# Side-chain swaps in an antibody Fv against Giardia Spb1

The starting design is an antibody Fv modelled against a largely helical surface of the rRNA methyltransferase Spb1 from Giardia intestinalis. All structures and binding effects here are computed, not observed.

Target sequence: MDFEARNKMSLSAVEKHNATLSTIQERLKNVFPDAKLIKVIDNTPPQSIGKGAHVTLQINCSDFKGLTLIRRHRLVSAVVDDLVESNRIHAISYLLSDK

Starting design: VH: QVQLVQSGAEMKKPGASVKVSCKASGYTFTDYAIHWVRQAPGQGLEWMGWISPSDGKTNYAQKFQDWVTMTRDTSINTAYMELRLRSDDTAVYYCARLSGPFPIPVFGDWGQGTLVTVSS VL: DIQMTQSPSFLSASVGDRVTITCRASQGVNKFLAWYQQKPGKAPKLLIYAAKKLARGVPSRFGGSGSGTEFTLTISSLQPEDFATYYCQQQLSSPRTFGPGTKVEIK

Structure prediction before any mutation:
């Protein structure tokens, strides 16, 4: 694989990575419209770009009131399960609050 | 346009295996998992599992864990579902993909279905 | 696993009737509920996602409502092409279970 082909693959991988982050943000805003905070934190090591995103999903939303931690995680993960299944997301951490 | 085209109908005996193919077109095959759902005659829909074409990772419904094998060939954009058949496995087998423009993952794209008949 | 039920299992109605189909989940699924239409010999077709939102190209006579454990699909004025079986499906957790279906026949 020549140098130009590798550079094109790297740019395409970065574009797909950024599109994944944007998709997560857009979906979370749609599913949790009353959230006071929605933040997609990119924890992906630079050498891992193209191998699935590492994200922390930080959401402050009253929709979480009365729910166990496991139930809160499930509500959020259900929004992005397809991205995990397709290896566009590799790892997810959660910071979820009912405020 | 996304298309999922499946292999033709099969007739098998109990104890045999069947391998159903699902050829994808109109999108980047490695960007979406392929799910398999079956439907026995006159019955409802039953989810069987999924395969990620990018690395071949699978997740099977517990009922099918020891009976199904899902594979793929990324060179021809094709997913496969192989099932070791029992007498009650007569069904239409569908491949399906979760559609990307929705804010929640839903099955927006389906293959046409493959009838597998198990008879002695 | 989250168990899904539907009622009625079967209904017969006339063109122009308002039809309502109910789906119940054994655990709360928030808005993660889809409805599919299936005609004989065909694959299911997505009608409703997120409990209430119409999929692209679906006629406005179809509507969804509900959240948590109880959901409805309504067809406001039944048409001859609406003869089909309708399935709900929860999309909150694996396995993404389907309801048993509601078969709608036109009188």
């Amino acid at each position: 694989m020549d140098f130009e082909a590798r550079n094109k693959m790297s740019l395409s991988a970065v574009e797909k990575h950024n599109a994944t982050l944007s998709t997560i943000q857009e979906r979370l805003k749609n599913v949790f419209p009353d959230a006071k905070l929605i933040k997609v934190i990119d924890n992906t090591p630079p050498q891992s770009i193209g191998k699935g995103a590492h994200v922390t999903l930080q959401i402050n939303c009253s929709d979480f009131k009365g729910l166990t931690l496991i139930r809160r995680h499930r509500l959020v993960s259900a929004v992005v399960d397809d991205l995990v299944e397709s290896n566009r997301i590799h790892a997810i951490s959660y910071l979820l609050s009912d405020k | 346009q996304v298309q999922l085209v499946q292999s033709g109908a099969e007739m098998k005996k109990p104890g045999a295996s069947v391998k159903v193919s699902c050829k994808a077109s109109g999108y980047t095959f490695t960007d979406y998992a392929i799910h398999w759902v079956r439907q026995a005659p006159g019955q409802g829909l039953e989810w069987m599992g999924w395969i990620s074409p990018s690395d071949g990772k699978t997740n099977y419904a517990q009922k099918f864990q020891d009976w199904v094998t899902m594979t793929r060939d990324t060179s021809i954009n094709t997913a496969y579902m192989e099932l070791r058949l029992r007498s009650d496995d007569t069904a239409v087998y569908y491949c399906a993909r979760l559609s990307g423009p929705f804010p929640i993952p839903v099955f927006g794209d389906w293959g046409q279905g493959t009838l597998v008949t198990v008879s002695s | 696993d989250i168990q899904m039920t539907q009622s009625p299992s079967f209904l017969s109605a006339s063109v122009g009737d308002r039809v309502t189909i109910t789906c119940r989940a054994s655990q709360g699924v928030n808005k993660f509920l889809a409805w599919y239409q299936q005609k004989p010999g065909k694959a299911p077709k997505l009608l409703i996602y997120a409990a209430k939102k119409l999929a692209r190209g679906v006629p406005s006579r179809f509507g969804g409502s509900g959240s948590g454990t109880e959901f409805t699909l309504t067809i406001s004025s039944l048409q001859p092409e609406d003869f089909a079986t309708y399935y709900c499906q929860q999309q909150l957790s694996s396995p993404r279970t389907f309801g048993p279906g509601t078969k709608v026949e036109i009188k």

H: and L: mark the binder's heavy and light chains, each numbered sequentially; unprefixed residues belong to the target.

The heavy chain surrounds Glu85 with H:Ala33, H:His35 and H:Trp50, hydrogen-bonds to the loop residue Asn87, and pairs H:Asp31 with Lys16. CDR-H3 rests against Arg27, Asn30, Val79 and Asp82. The light chain covers a hydrophobic patch around Leu75 with L:Phe32, while CDR-L3 reaches from Arg74 to Asp81 and Glu85.

Each candidate is built on and compared with the template, the best design so far.

## H:Ser52Asn/L:Arg96Asp

This candidate's predicted binding falls far below the template's. H:Ser52 originally hydrogen-bonds to Asn87 and the Glu85 backbone, and L:Arg96 forms salt bridges with Asp81 and Glu85. No reliable pose emerges afterward. Aspartate facing those acids is plausibly repelled, though neither swap is isolated.

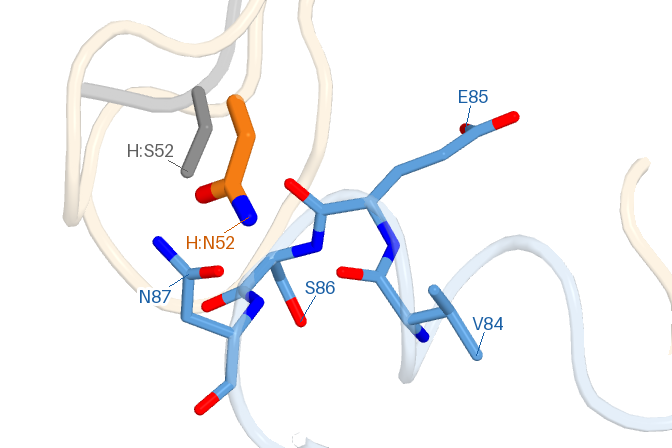
H:Ser52Asn overlaid on the template's pose, with the old side chain gray, the new orange, and target Val84, Glu85, Ser86 and Asn87 blue. These views use one predicted model apiece and draw its polar contacts as dashes; only those that persist from model to model count as bonds in the text.

## H:Ser52Ala/H:Pro103His/L:Phe32Arg

The binder bearing these swaps is predicted to underperform the template. Alanine loses the serine's hydrogen bonds. Histidine trades packing against Arg27 and Asn30 for Thr23, adding a backbone hydrogen bond to Arg27. L:Phe32 covers Val31, Leu75, Ala78 and Val79, whereas arginine holds only Leu75, probably a poor fit for this nonpolar patch.

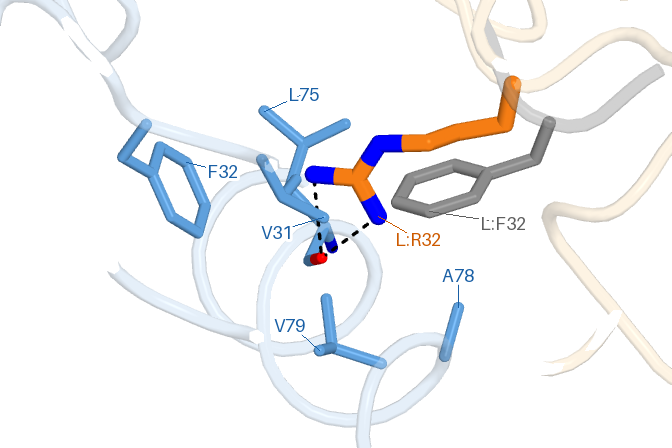
L:Phe32Arg beside target Val31, Leu75, Ala78 and Val79.

## H:Phe102Leu/L:Ser93Asp

Together, these swaps raise predicted affinity, and both enter the template. Where L:Ser93 simply rests against Arg74, aspartate forms salt bridges with Arg71 and Arg74. H:Leu102, like the phenylalanine, only grazes Arg27, so charge pairing is the likelier explanation.

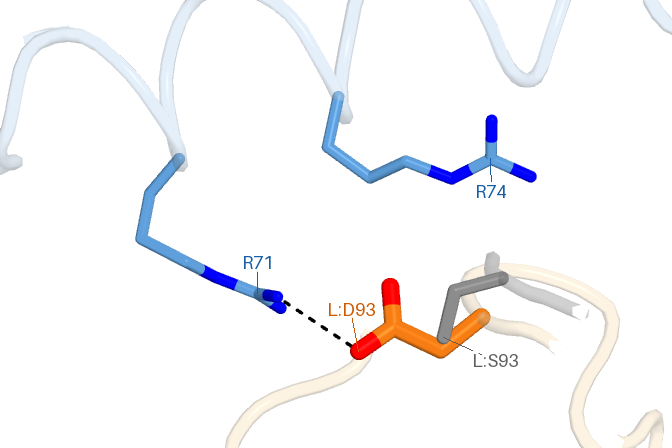
L:Ser93Asp beside target Arg71 and Arg74.

## H:Leu98Pro/L:Lys53Arg

The computed effect on binding is favorable, and both swaps carry forward. Proline keeps leucine's contact with Asp82, and arginine keeps lysine's hydrogen bond to Asn30. Elsewhere, H:Ser54 gains a hydrogen bond to the Ser86 backbone. Proline may stiffen the base of CDR-H3, but the contacts explain little.

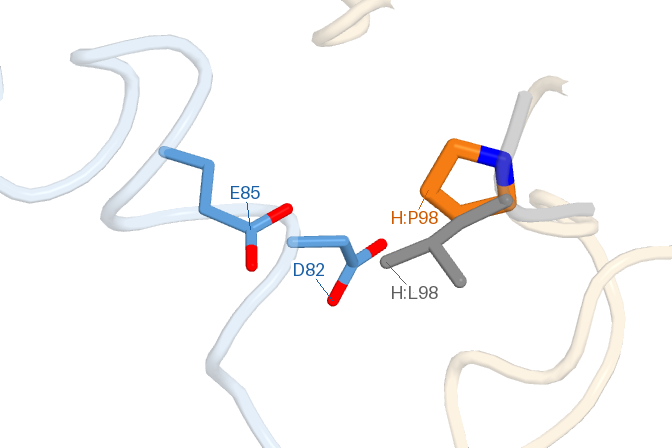
H:Leu98Pro beside target Asp82 and Glu85.

## H:Gly100Phe/L:Phe32Leu

This variant's modelled binding is far weaker than the template's. Leucine retains Leu75 but loses the aromatic ring's reach to Ala78 and Val79. H:Gly100 skims Arg27, while its bulky replacement finds no lasting partner and may distort the loop. Contacts with Val31, Arg71 and Ser86 also drop away elsewhere.

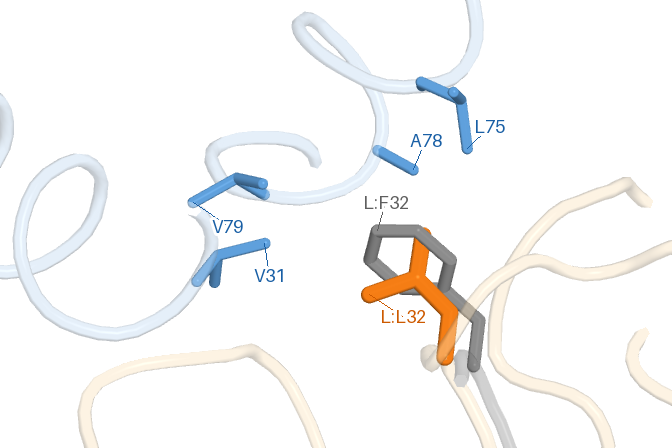
L:Phe32Leu beside target Val31, Leu75, Ala78 and Val79.

## L:Asn30Tyr/L:Lys31Ile

With this pair, the binder is expected to perform like the template, which stays. Tyrosine keeps the Leu75 contact, reaches target Phe32 and hydrogen-bonds to Asp63. Isoleucine replaces lysine's hydrogen bond to the Val31 backbone with nonpolar contact. The wider footprint brings no evident gain.

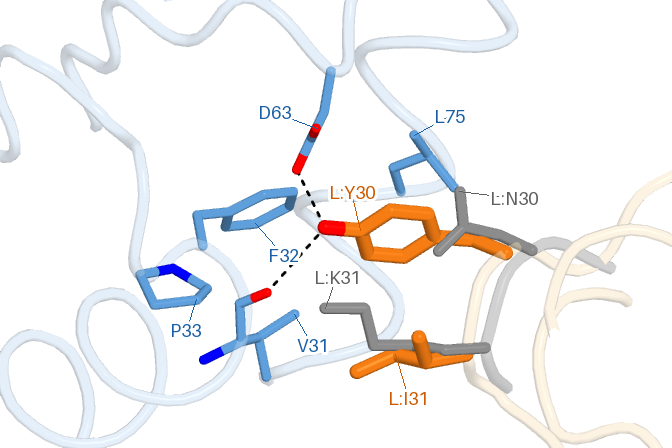
L:Asn30Tyr/L:Lys31Ile beside target Val31, Phe32, Asp63 and Leu75.

## H:Ser54Asp/H:Asp55Asn

These swaps leave predicted affinity about unchanged and are not kept. H:Asp54 preserves serine's hydrogen bond to Asn87 but loses the one to Ser86, while H:Asn55 gives up aspartate's bond to Asn87. This polar edge appears tolerant.

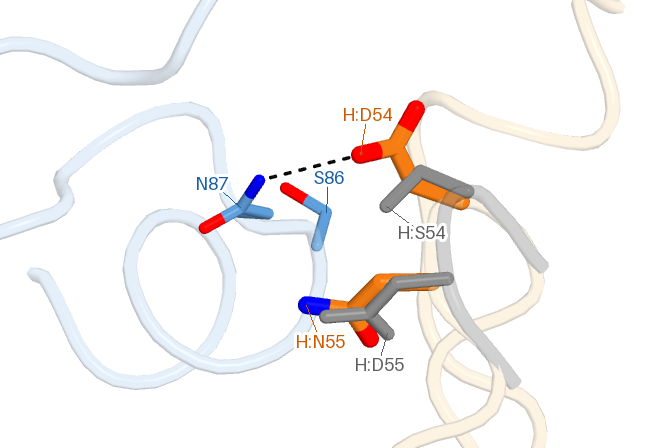
H:Ser54Asp/H:Asp55Asn beside target Ser86 and Asn87.

## H:Pro105Tyr/L:Asp93Gln

The call on predicted binding is strongly unfavorable. Proline sits against Val79 and Asp82; tyrosine keeps Asp82 but leaves Val79 and hydrogen-bonds to Glu85. Neutral glutamine reduces the salt bridges with Arg71 and Arg74 to a hydrogen bond with Arg74. Both lost packing and lost charge may contribute.

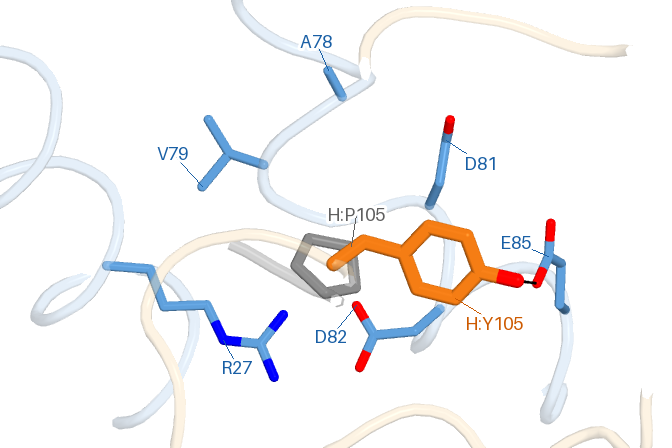
H:Pro105Tyr beside target Val79, Asp82 and Glu85.

## H:Asp55Thr/L:Leu92Lys

This candidate's computed binding trails the template's by a wide margin, and its pose is uncertain. In the template, H:Asp55 hydrogen-bonds to Asn87, while L:Leu92 lies against Arg74 and Leu75, its backbone bonding to Arg74. Lysine there could be repelled by Arg71 and Arg74.

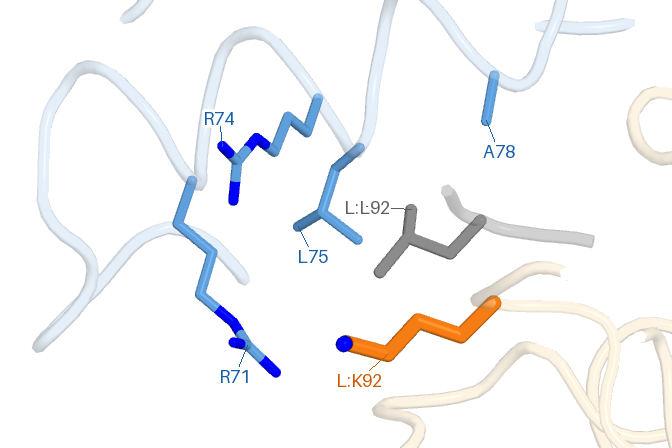
L:Leu92Lys with target Arg71, Arg74, Leu75 and Ala78.

## H:Thr30Arg/L:Leu92Ser

The binder carrying these swaps is predicted to bind less well than the template. H:Thr30 only brushes Ser86, whereas arginine brings positive charge near Lys16. Serine hydrogen-bonds to Arg71 but surrenders leucine's hold on Arg74 and Leu75. Repulsion and reduced burial are both plausible costs.

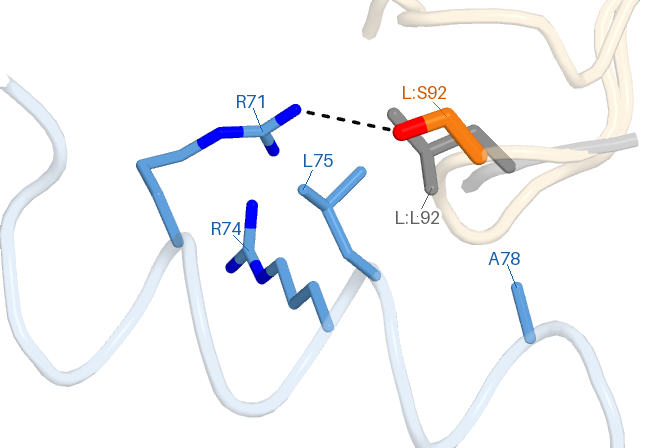
L:Leu92Ser beside target Arg71, Arg74, Leu75 and Ala78.

## L:Phe32Leu/L:Arg53Gln

This pair lowers modelled affinity. Leucine again keeps Leu75 without covering Ala78 or Val79, and the shorter glutamine loses arginine's hydrogen bond to Asn30. The recurring loss of coverage suggests that the ring matters, although it is never swapped alone.

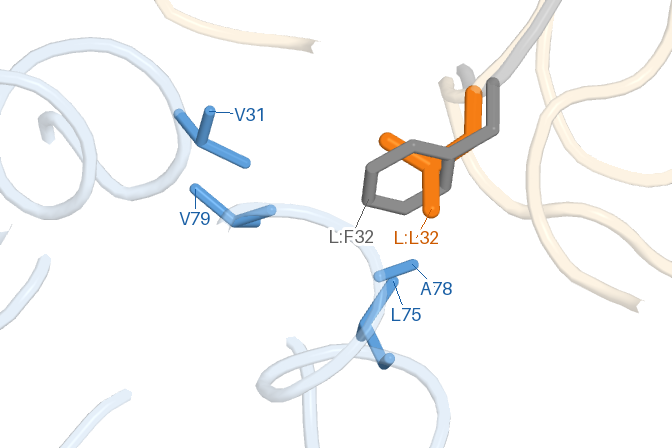
L:Phe32Leu with target Val31, Leu75, Ala78 and Val79.

## H:Ile104Val/L:Lys31Ile/L:Gln91His

The predicted effect on binding is favorable, and this candidate becomes the template. H:Val104 only grazes Val31 and Val79, where isoleucine sits firmly against Val31. L:Ile31 drops lysine's hydrogen bond to the Val31 backbone. L:His91, like glutamine, skims Ala78, and now also Asp81. L:Arg96 even loses its salt bridges, so the contacts do not explain the improvement.

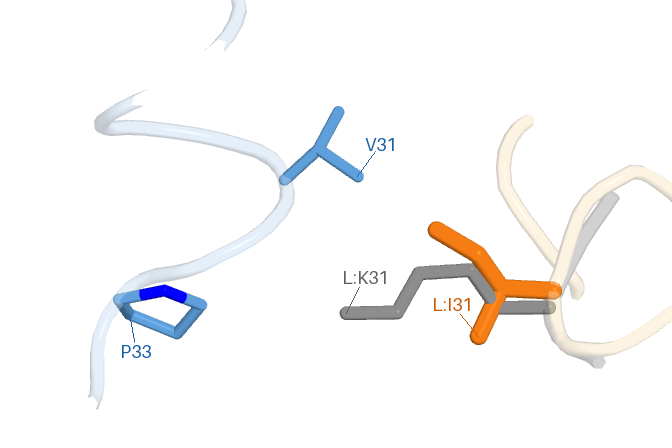
L:Lys31Ile beside target Val31 and Pro33.

## H:Asp31Tyr/H:Val104Pro/L:Leu92Phe

This variant's predicted binding is much poorer than the template's. Tyrosine lies against Lys16 and Arg88 but forfeits the Lys16 salt bridge and the backbone hydrogen bond to Ser86. Proline contacts Arg27, Val79, Val80 and Asp82, while neighboring H:Pro103 lets go of Arg27 and Asn30. Phenylalanine trades Leu75 for Ala78, and L:Asp93 loses Arg71. The new packing apparently cannot offset these losses.

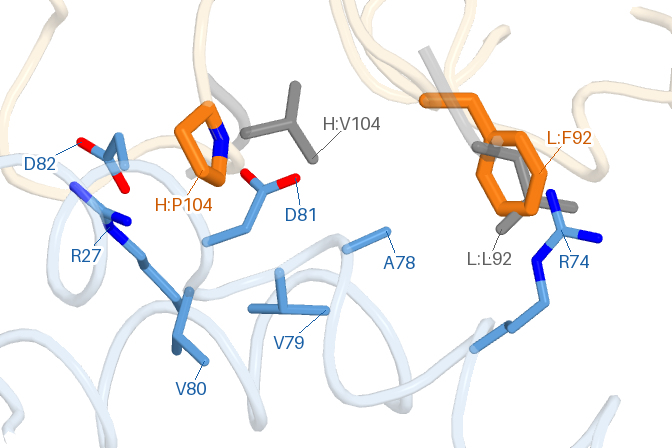
L:Leu92Phe/H:Val104Pro beside target Arg27, Arg74, Ala78, Val79 and Asp82.

## H:Ser52Arg/L:Gly28Ala

The binder bearing this pair is predicted to match the template, which stays. Arginine keeps serine's hydrogen bond to the Glu85 backbone, adds one to the Val84 backbone and stretches along Glu85 to Asn87. H:Ser54 and H:Asp55 lose their bonds to Asn87, perhaps cancelling the gain. Alanine preserves glycine's backbone bond to Arg71.

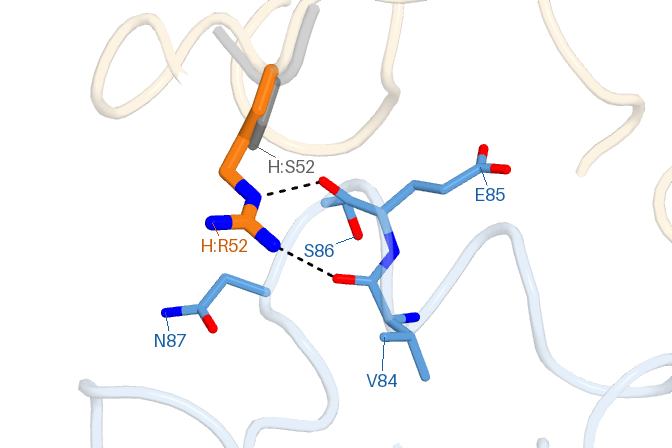
H:Ser52Arg beside target Val84, Glu85, Ser86 and Asn87.

## H:Ser54Val/L:Asn30Ser

These swaps keep computed affinity roughly level and are not carried forward. Valine lacks the hydroxyl that bonds to Ser86 and Asn87, and H:Asp55 also releases Asn87. L:Ser30 meets Leu75 more lightly than asparagine does. These contacts seem dispensable.

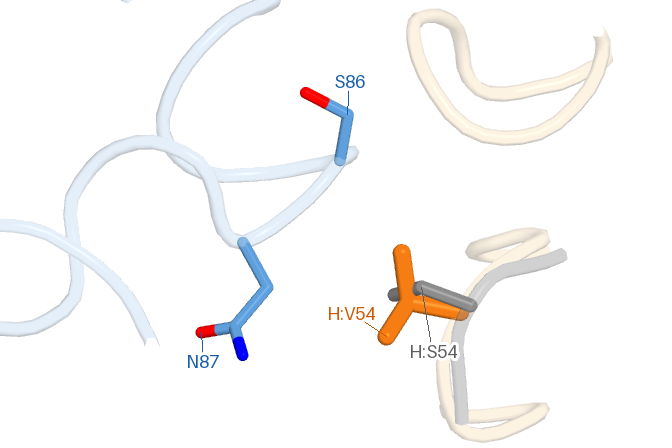
H:Ser54Val beside target Ser86 and Asn87.

## H:Ser54Asn/H:Ser99Tyr

The call on modelled binding is sharply unfavorable. Asparagine keeps the bond to the Ser86 backbone but merely rests against Asn87. H:Ser99 brushes Arg27 and Asp82, while tyrosine makes no stable contact. L:Arg96 regains its salt bridges without rescuing the candidate. Since other H:Ser54 swaps are tolerated, crowding within CDR-H3 is the likelier cause.

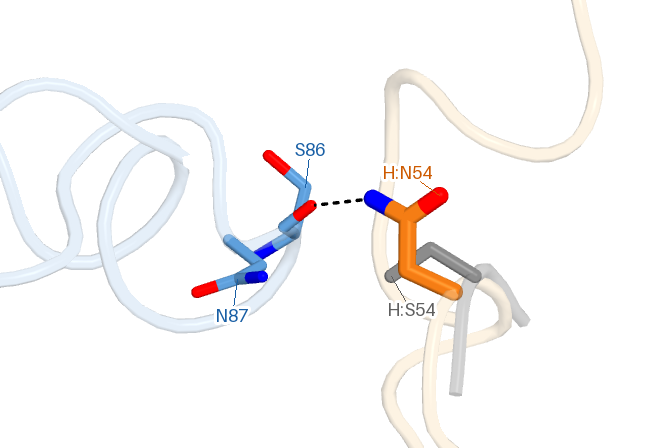
H:Ser54Asn beside target Ser86 and Asn87.

## H:Ser99Asn/H:Pro105Arg/L:Phe32Met

This candidate's expected binding falls far short of the template's. The swaps replace the lightly engaged H:Ser99 and the rings of H:Pro105 and L:Phe32, which meet at Val79. Disrupting that nonpolar cover may be responsible, but without a dependable pose the new contacts are unknown.

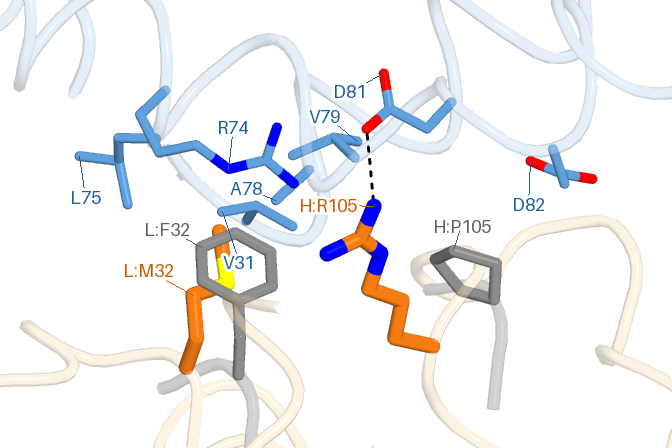
L:Phe32Met/H:Pro105Arg with target Leu75, Ala78, Val79 and Asp82.

## The final design

The best design is the H:Ile104Val/L:Lys31Ile/L:Gln91His candidate, which also inherits H:Phe102Leu/L:Ser93Asp and H:Leu98Pro/L:Lys53Arg. It is predicted to bind far better than the start, with a confidently modelled interface.

Final sequence: VH: QVQLVQSGAEMKKPGASVKVSCKASGYTFTDYAIHWVRQAPGQGLEWMGWISPSDGKTNYAQKFQDWVTMTRDTSINTAYMELRLRSDDTAVYYCARPSGPLPVPVFGDWGQGTLVTVSS VL: DIQMTQSPSFLSASVGDRVTITCRASQGVNIFLAWYQQKPGKAPKLLIYAAKRLARGVPSRFGGSGSGTEFTLTISSLQPEDFATYYCQQHLDSPRTFGPGTKVEIK

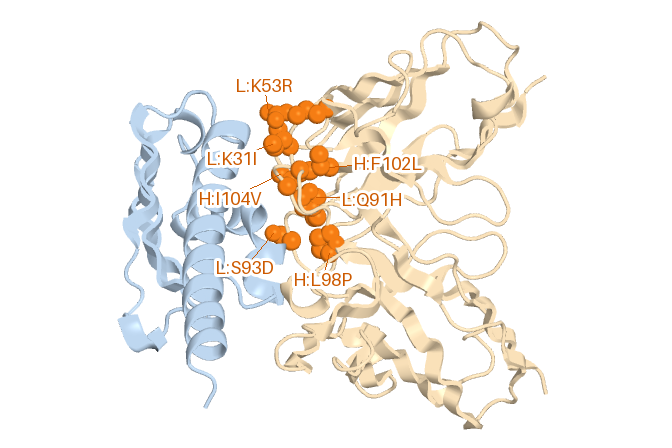
The final complex, with the target pale blue, the binder pale orange and side chains that differ from the start as orange spheres.

## What this target wants

The predictions favor nonpolar cover over Leu75, Ala78 and Val79, supplied by the aromatic L:Phe32, the aliphatic L:Leu92 and the compact H:Pro105. Around it, they favor acids facing the target's basic residues: L:Asp93 at Arg71 and Arg74, and H:Asp31 at Lys16. The best design also keeps H:Ala33, H:His35 and H:Trp50 around Glu85, H:Pro98 against Asp82, H:Pro103 against Arg27, and the long hydrogen-bond donor L:Arg53 at Asn30. The edge facing Asn87 accepts varied side chains.

Candidates fare poorly in prediction when they put aromatic bulk in place of H:Ser99 or H:Gly100, bring like charges together, or shrink or charge the nonpolar cover. Because the swaps come in groups, these preferences for individual positions remain inferences.